# Side-chain swaps in a nanobody designed against YloU

Target, the alkaline shock family protein YloU from Actinomycetes: MSTIDQRHAPVNTEPMRQAFAHEAVVAMEADGDIRALGAAITVALCGHWEHDPPCPLAPHHTAAERFGAKIRLRVLFATDPAAEADVRGRIEGALARTGLNGPDGVTTRWQVHSARPSPVREDEAEHAERLVQA

Starting nanobody: QVQLQESGGGLVQAGGSLRLSCAASGTTFEIFGGGWYRQAPGKERELVAGILLFVPIKYADSVKGRFTISRDNAKNTVYLQMNSLKPEDTAVYYCAVILSRRRGGWYSDVYWGQGTQVTVSS

Modelled complex:
């Protein structure tokens, strides 16, 4: 933290990012490709390569873990607190889709069972800070 | 530590072809998405081609039918095949990749290559 130079610096007008988490449970058949969930979320948050990377709205990480027919998702994201509701709405909108076509022509289908905000965990603090600084 | 190795640029005559490669190393992650951008002097950087799993491939209008993006997961490499090159294709080309674990774990973060010069002479 550099506080000495801040007294004489111009007022910072850039958005201030904070870290947030969102989690969901999704039903998916055993042969479904869990990467489709990651793609759906990233397209919803960052677009389809329509802007220069990184993701200006919400740098994020999506973790997915399969437990049989259920997938547990966790999205760790960084955004301006004023945009938090927008980002969460985009995540839930992406998950409300029922599927995506894969590169092999096979459709991966899913159904969201639950989705909700979650606190950032202590063991995620370093990762969350990297997203904030992205 | 992820490293990107870009190659395949250089000087070519109009009508010629080049193949750019962008290989990711230093990681067990695989390429989830890849893109090629270009920037000519005095111009803004523009997307040339983008590939992302589960999403249709995107091309800039100016390169459609001449350029082809592809991905080789076994080599962790994204390619840009550039045919019928024109002087207006002259630029520094940058690859950008998104990496993922196959079994879950995606970053929005993009790893950029260093840029490779493509020069197309009349």
């Amino acid at each position: 933290m550099s506080t000495i130079d801040q007294r004489h610096a111009p007022v910072n007008t850039e958005p201030m990012r904070q870290a947030f988490a969102h989690e969901a449970v999704v039903a998916m058949e055993a042969d479904g490709d869990i990467r489709a969930l990651g793609a759906a979320i990233t397209v919803a948050l960052c677009g389809h390569w329509e802007h220069d990377p990184p993701c200006p709205l919400a740098p994020h990480h999506t973790a997915a873990e399969r437990f049989g027919a259920k997938i547990r998702l966790r999205v760790l994201f960084a955004t301006d607190p004023a945009a938090e509701a927008d980002v969460r709405g985009r995540i839930e909108g992406a998950l409300a889709r029922t599927g995506l076509n894969g590169p092999d022509g096979v459709t991966t289908r899913w159904q969201v069972h639950s989705a909700r905000p979650s606190p950032v965990r202590e063991d995620e603090a370093e990762h969350a800070e990297r997203l904030v600084q992205a | 530590q992820v490293q990107l190795q870009e190659s395949g640029g250089g000087l070519v005559q109009a009508g010629g072809s080049l193949r750019l490669s962008c290989a990711a190393s230093g990681t067990t992650f695989e390429i989830f998405g890849g893109g090629w951008y270009r920037q000519a002097p005095g111009k803004e950087r523009e997307l040339v081609a983008g590939i992302l799993l589960f999403v249709p491939i995107k091309y800039a209008d100016s390169v459609k039918g001449r350029f082809t993006i592809s991905r080789d997961n076994a080599k962790n490499t994204v390619y840009l095949q550039m045919n019928s090159l024109k002087p207006e294709d002259t630029a520094v080309y940058y690859c950008a990749v998104i990496l993922s674990r196959r079994r879950g774990g995606w970053y929005s973060d993009v790893y950029w290559g260093q840029g490779t010069q493509v020069t197309v002479s009349s």

The starting binder's CDR1 and CDR2 loops met the target helix carrying R35 and A39. Its CDR3 ran beside target residues H60 to T62, and its framework covered target W49 and P53. Numbering is sequential along each chain, rather than by an antibody scheme.

All structures and binding effects described here are computational predictions, not measurements. Each round altered the parent, the best binder up to that point.

## The loops around target R35

Round 1 swapped F to Q at position 54, where the CDR2 ring lay among target D33, R35, A36, A39, L100, G102 and P103. Bearing this swap, the binder was predicted to bind far less strongly. It could not be placed reliably, probably because a polar amide is a poor substitute for a ring in this largely nonpolar pocket.

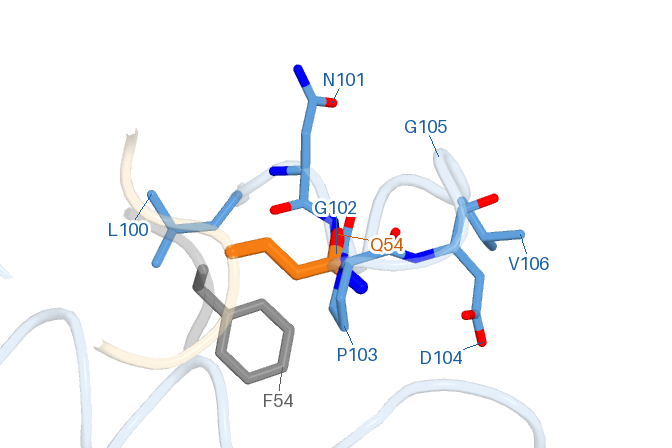
F to Q at position 54, overlaid on the parent's pose near target L100 to V106, with the old side chain gray, the new one orange and target residues blue. Dashes in these pictures mark polar contacts in a single prediction; only those that persist from model to model count as bonds in the text.

Round 2 swapped F to Y at position 32, R to K at 102 and S to K at 108. Binder F32 had touched target A39, binder R102 sat near the like-charged target R35, and binder S108 hydrogen-bonded to target H60. Together, the swaps made predicted binding far worse. No dependable pose emerged to show which was responsible.

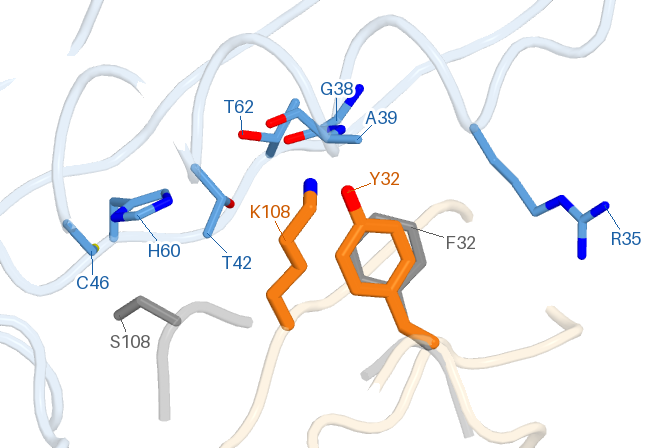
S to K at position 108 and F to Y at 32, overlaid on the parent's pose near target R35, A39 and H60.

Round 3 swapped I to L at position 51, L to S at 53 and R to H at 102. The old residues respectively grazed target W49, leaned on target R35 and lay near its charge. Following these swaps, the complex showed impaired predicted binding. Its geometry was uncertain, and any relief of charge repulsion may have been outweighed by the CDR2 changes.

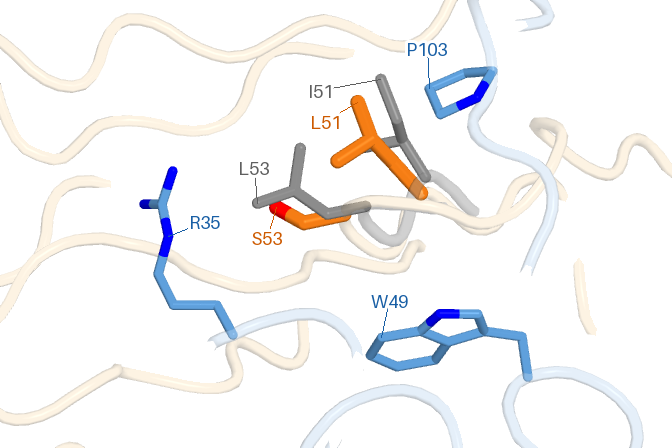
L to S at position 53 and I to L at 51, with target R35, W49 and P103.

## The surface facing target W49

Round 4 swapped G to L at position 34, a CDR1 site only marginally in contact with target W49. With leucine there, predicted affinity fell. No reliable pose was found; the added bulk may have crowded the interface or the binder's own fold.

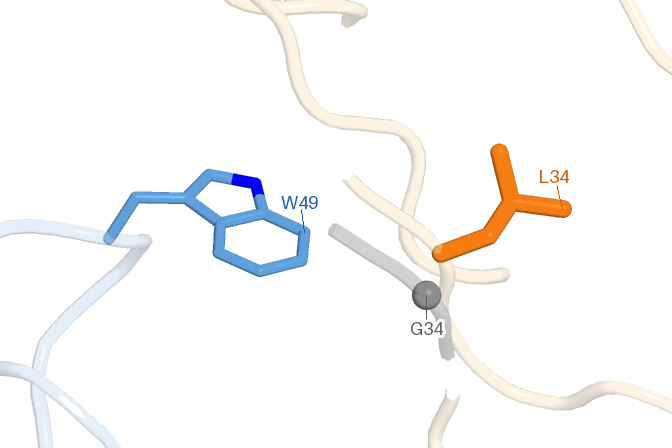
G to L at position 34, beside target W49.

Round 5 swapped G to D at position 50, V to I at 55 and Y to D at 107. Binder G50 had skimmed target W49, binder V55 touched target H48, and binder Y107 rested against target H61 and H127. This variant was predicted to bind less strongly. Its placement was unresolved, though burying new carboxylates could have been costly.

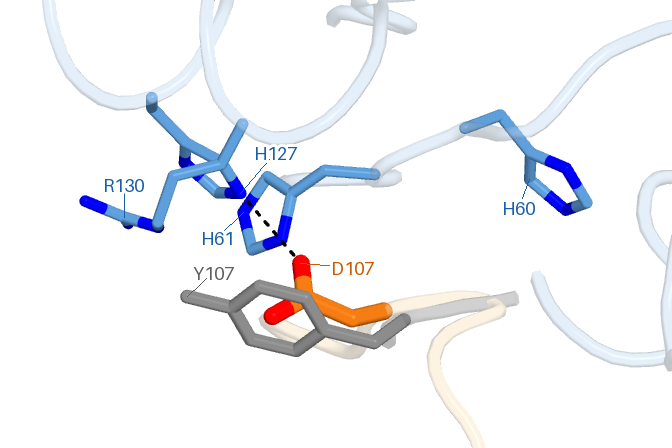
Y to D at position 107, with target H60, H61, H127 and R130.

## The target helix and neighboring strand

Round 6 swapped F to M at position 32, F to W at 54 and W to F at 106. Binder F32 had met target A39, and binder F54 filled its pocket. Binder W106 touched target R35, G38 and T62, sharing a backbone hydrogen bond with the last. The combination made modelled binding worse. Binder W54 kept the pocket contacts and M32 reached target R35, but binder F106 only brushed target H61 and T62. The backbone bond was gone, as was one from binder P56 to target H48, which may explain the decline.

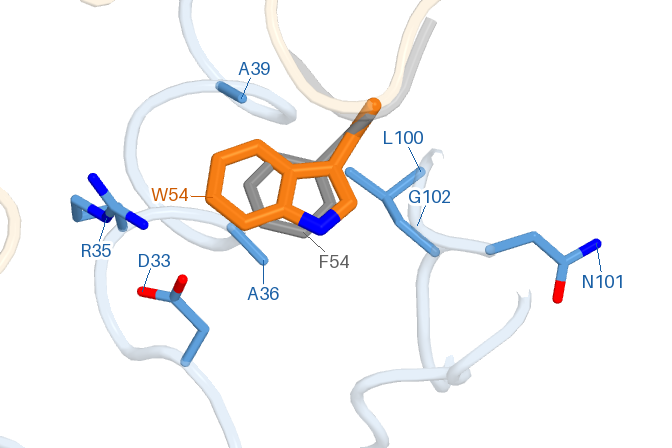
F to W at position 54, among target D33, R35, A36, A39 and L100 to G102.

Round 7 swapped E to P at position 30 and S to G at 108. Binder E30 had formed a salt bridge with target R35, and binder S108 bonded to the backbone of target H60. Afterward, computed binding was greatly impaired. No trustworthy pose remained. Proline cannot form that salt bridge and glycine may have loosened CDR3, but their effects were not separated.

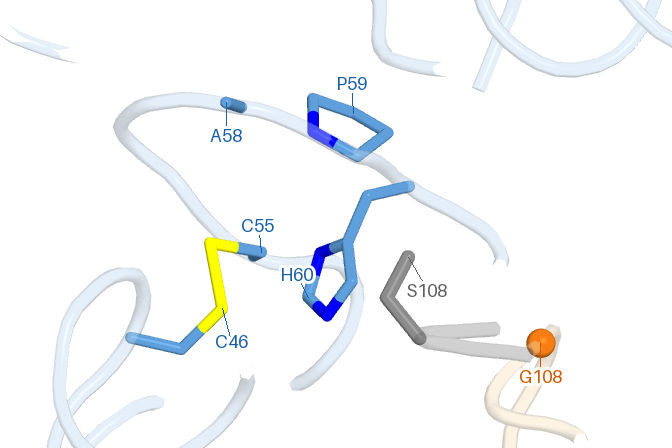
S to G at position 108, near target C46, C55 and A58 to H60.

Round 8 swapped G to D at position 35, L to G at 53 and R to S at 103. Binder L53 had contacted target R35, while binder G35 grazed target W49 and binder R103 grazed target I34 and A64. Predicted affinity dropped. The pose was again uncertain, so the contacts offered no explanation.

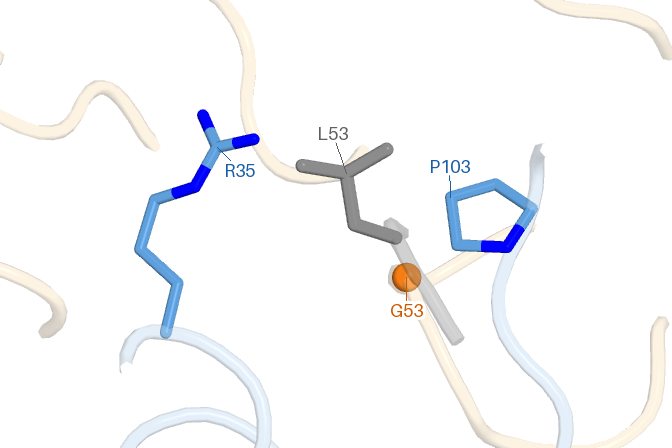
L to G at position 53, with target R35 and P103.

## CDR3 and CDR2 along the target

Round 9 swapped D to E at position 109, a CDR3 residue with no steady target contact. Bearing glutamate, the binder was predicted to bind far more strongly, and it became the parent. Binder E109 hydrogen-bonded to target H61 and H127 and lay against target L131. One extra methylene apparently brought the carboxylate within reach of the histidines. The pose also shifted, bringing binder L52 onto target A39 and T42 and taking binder V55 from target H48 to W49.

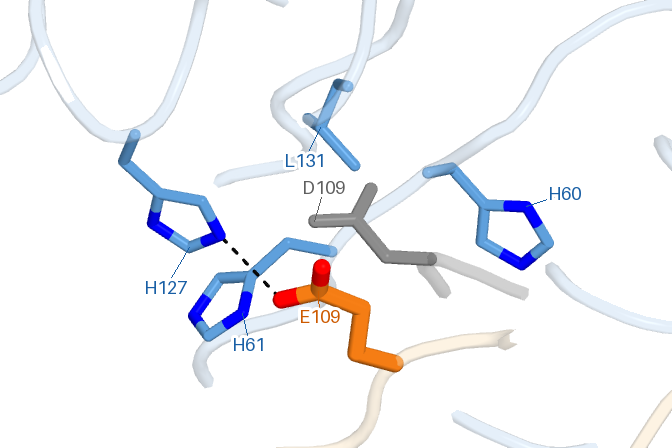
D to E at position 109, with the old binder overlaid on the new pose beside target H60, H61, H127 and L131.

Round 10 swapped G to F at position 50 and V to F at 55. Binder G50 had made little contact with target W49, and binder V55 touched target V43 and W49. The pair improved predicted binding and was carried forward. Binder F50 covered target V43, C46 and G47, while binder F55 spread across target A39, A40, V43, R97 and L100. The rings probably buried more nonpolar surface, though neither was tested alone.

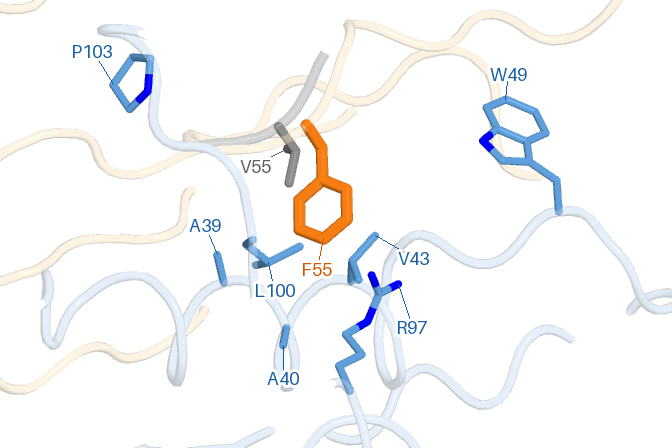
V to F at position 55, with target A39, A40, V43, W49, R97, L100 and P103.

Round 11 swapped F to V at position 32, F to L at 54 and E to V at 109. Binder F32 now lay on target R35, G38 and A39, binder F54 occupied its pocket, and binder E109 bonded to target H61 and H127. Following these swaps, modelled binding was severely impaired. The pose moved, both valines made only glancing contact, and binder L54 retained just target A36, L100 and G102. Reduced packing and lost hydrogen bonds plausibly both contributed.

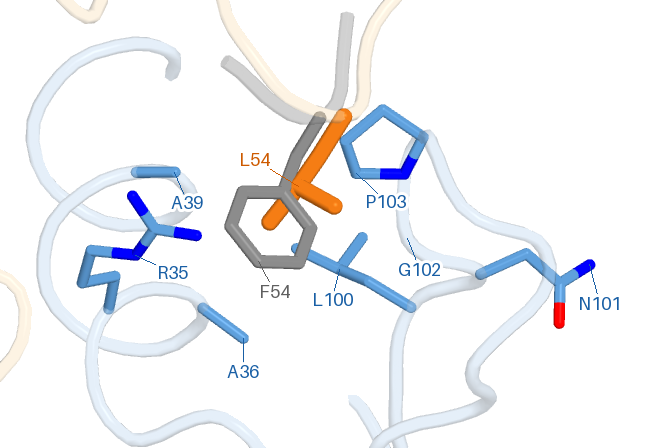
F to L at position 54, with target R35, A36, A39 and L100 to P103.

## The strand edge and the CDR2 pocket

Round 12 swapped S to F at position 108, whose backbone by now paired with target T62. Predicted affinity held about level, and the parent was retained. Binder F108 kept the backbone bond and added contacts with target R35, G38 and T62. Binder W106 lost target G38, however, so the new ring may partly have replaced existing packing.

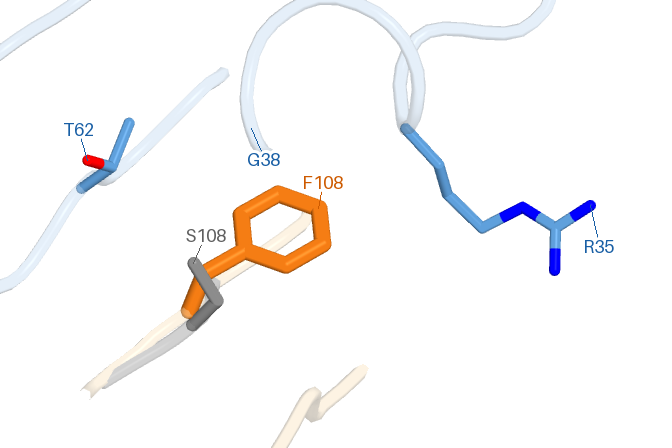
S to F at position 108, with target R35, G38 and T62.

Round 13 swapped L to K at position 52 and F to I at 54. Binder L52 had rested on target A39, T42 and V43, and binder F54 sat between the helix and target L100 to P103. This binder was predicted to bind much less strongly. It had no convincing pose; a charge against the helix and a pocket without its ring were both plausible causes.

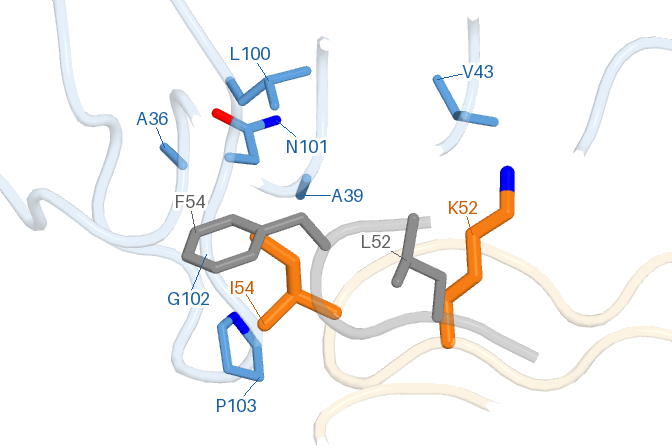
F to I at position 54 and L to K at 52, overlaid on the parent's pose near target A36, A39, V43 and L100 to P103.

Round 14 swapped Y to H at position 107, S to F at 108 and V to S at 110. Binder Y107 had touched target H61 and A63 and hydrogen-bonded to target E65. Binder S108 paired backbones with target T62, as binder V110 did with target H60 while also touching P59. The swaps made predicted binding better, and all were kept. Binder H107 hydrogen-bonded to target H61, binder S110 added a bond to the target H60 backbone, and binder F108 packed as in round 12. Since F108 alone had changed little, the gain probably involved one or both polar swaps.

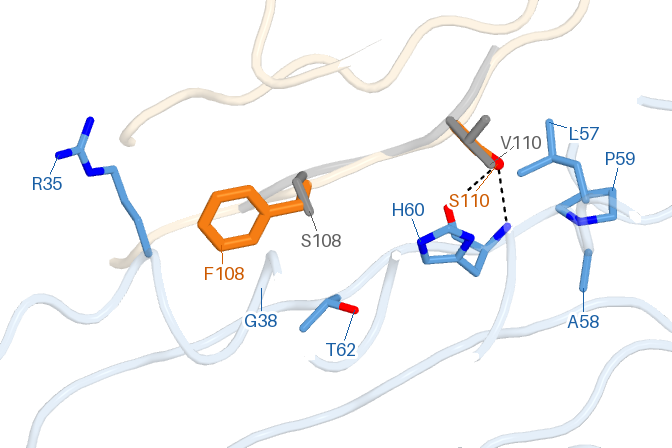
S to F at position 108 and V to S at 110, with target R35, G38, L57 to H60 and T62.

Round 15 swapped F to Y at position 54, F to H at 55 and E to Q at 109. The binder's two rings had covered the helix near target L100, and its glutamate bonded to target H61 and H127. Following these swaps, computed binding was impaired. Binder Y54 gained a hydrogen bond to target D33, but binder H55 kept only target V43 and L100. Binder Q109 preserved the histidine bonds while losing its charge and its contact with target L131. Reduced nonpolar coverage may have outweighed the new bond.

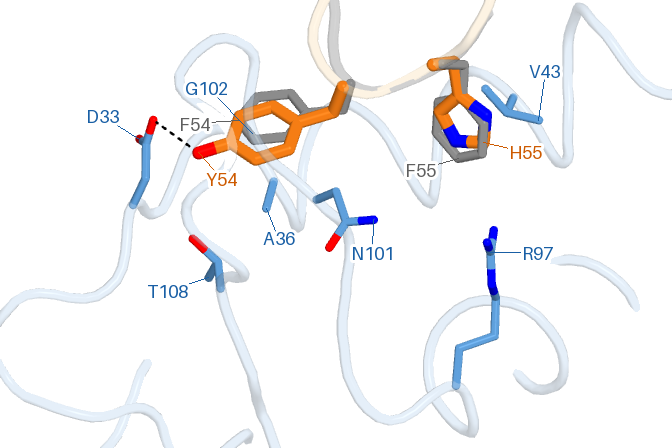
F to Y at position 54 and F to H at 55, near target D33, A36, V43 and R97.

## The whole interface

The best design came from round 14 and combined F50, F55, H107, F108, E109 and S110. It had a confidently modelled interface and was predicted to bind far better than the starting nanobody.

Final nanobody: QVQLQESGGGLVQAGGSLRLSCAASGTTFEIFGGGWYRQAPGKERELVAFILLFFPIKYADSVKGRFTISRDNAKNTVYLQMNSLKPEDTAVYYCAVILSRRRGGWHFESYWGQGTQVTVSS

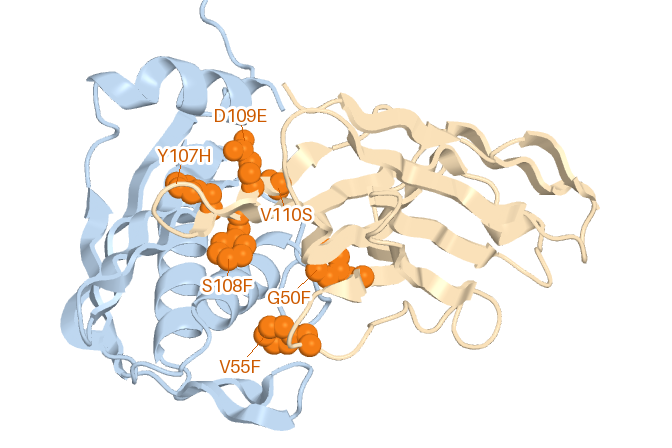
The final complex, with the target pale blue, the binder pale orange and side chains that differ from the start as orange spheres.

The predictions favored nonpolar coverage of the target helix by binder F32, F50, L52, F54 and F55. Phenylalanine suited position 54: glutamine alone was very damaging, and no combination that replaced the ring improved on its parent.

In CDR3, the predictions favored backbone pairing of binder positions 106, 108 and 110 with target A64, T62 and H60. Glutamate at 109, long enough to reach target H61 and H127, gave the clearest gain from a single swap. Histidine at 107 and serine at 110 supplied side-chain hydrogen bonds, while a ring at 108 was tolerated.

The predictions argued against leucine in place of binder G34. More tentatively, since these swaps came in combinations, they disfavored charges at binder positions 35, 50 and 52 and smaller side chains at 32 and 53.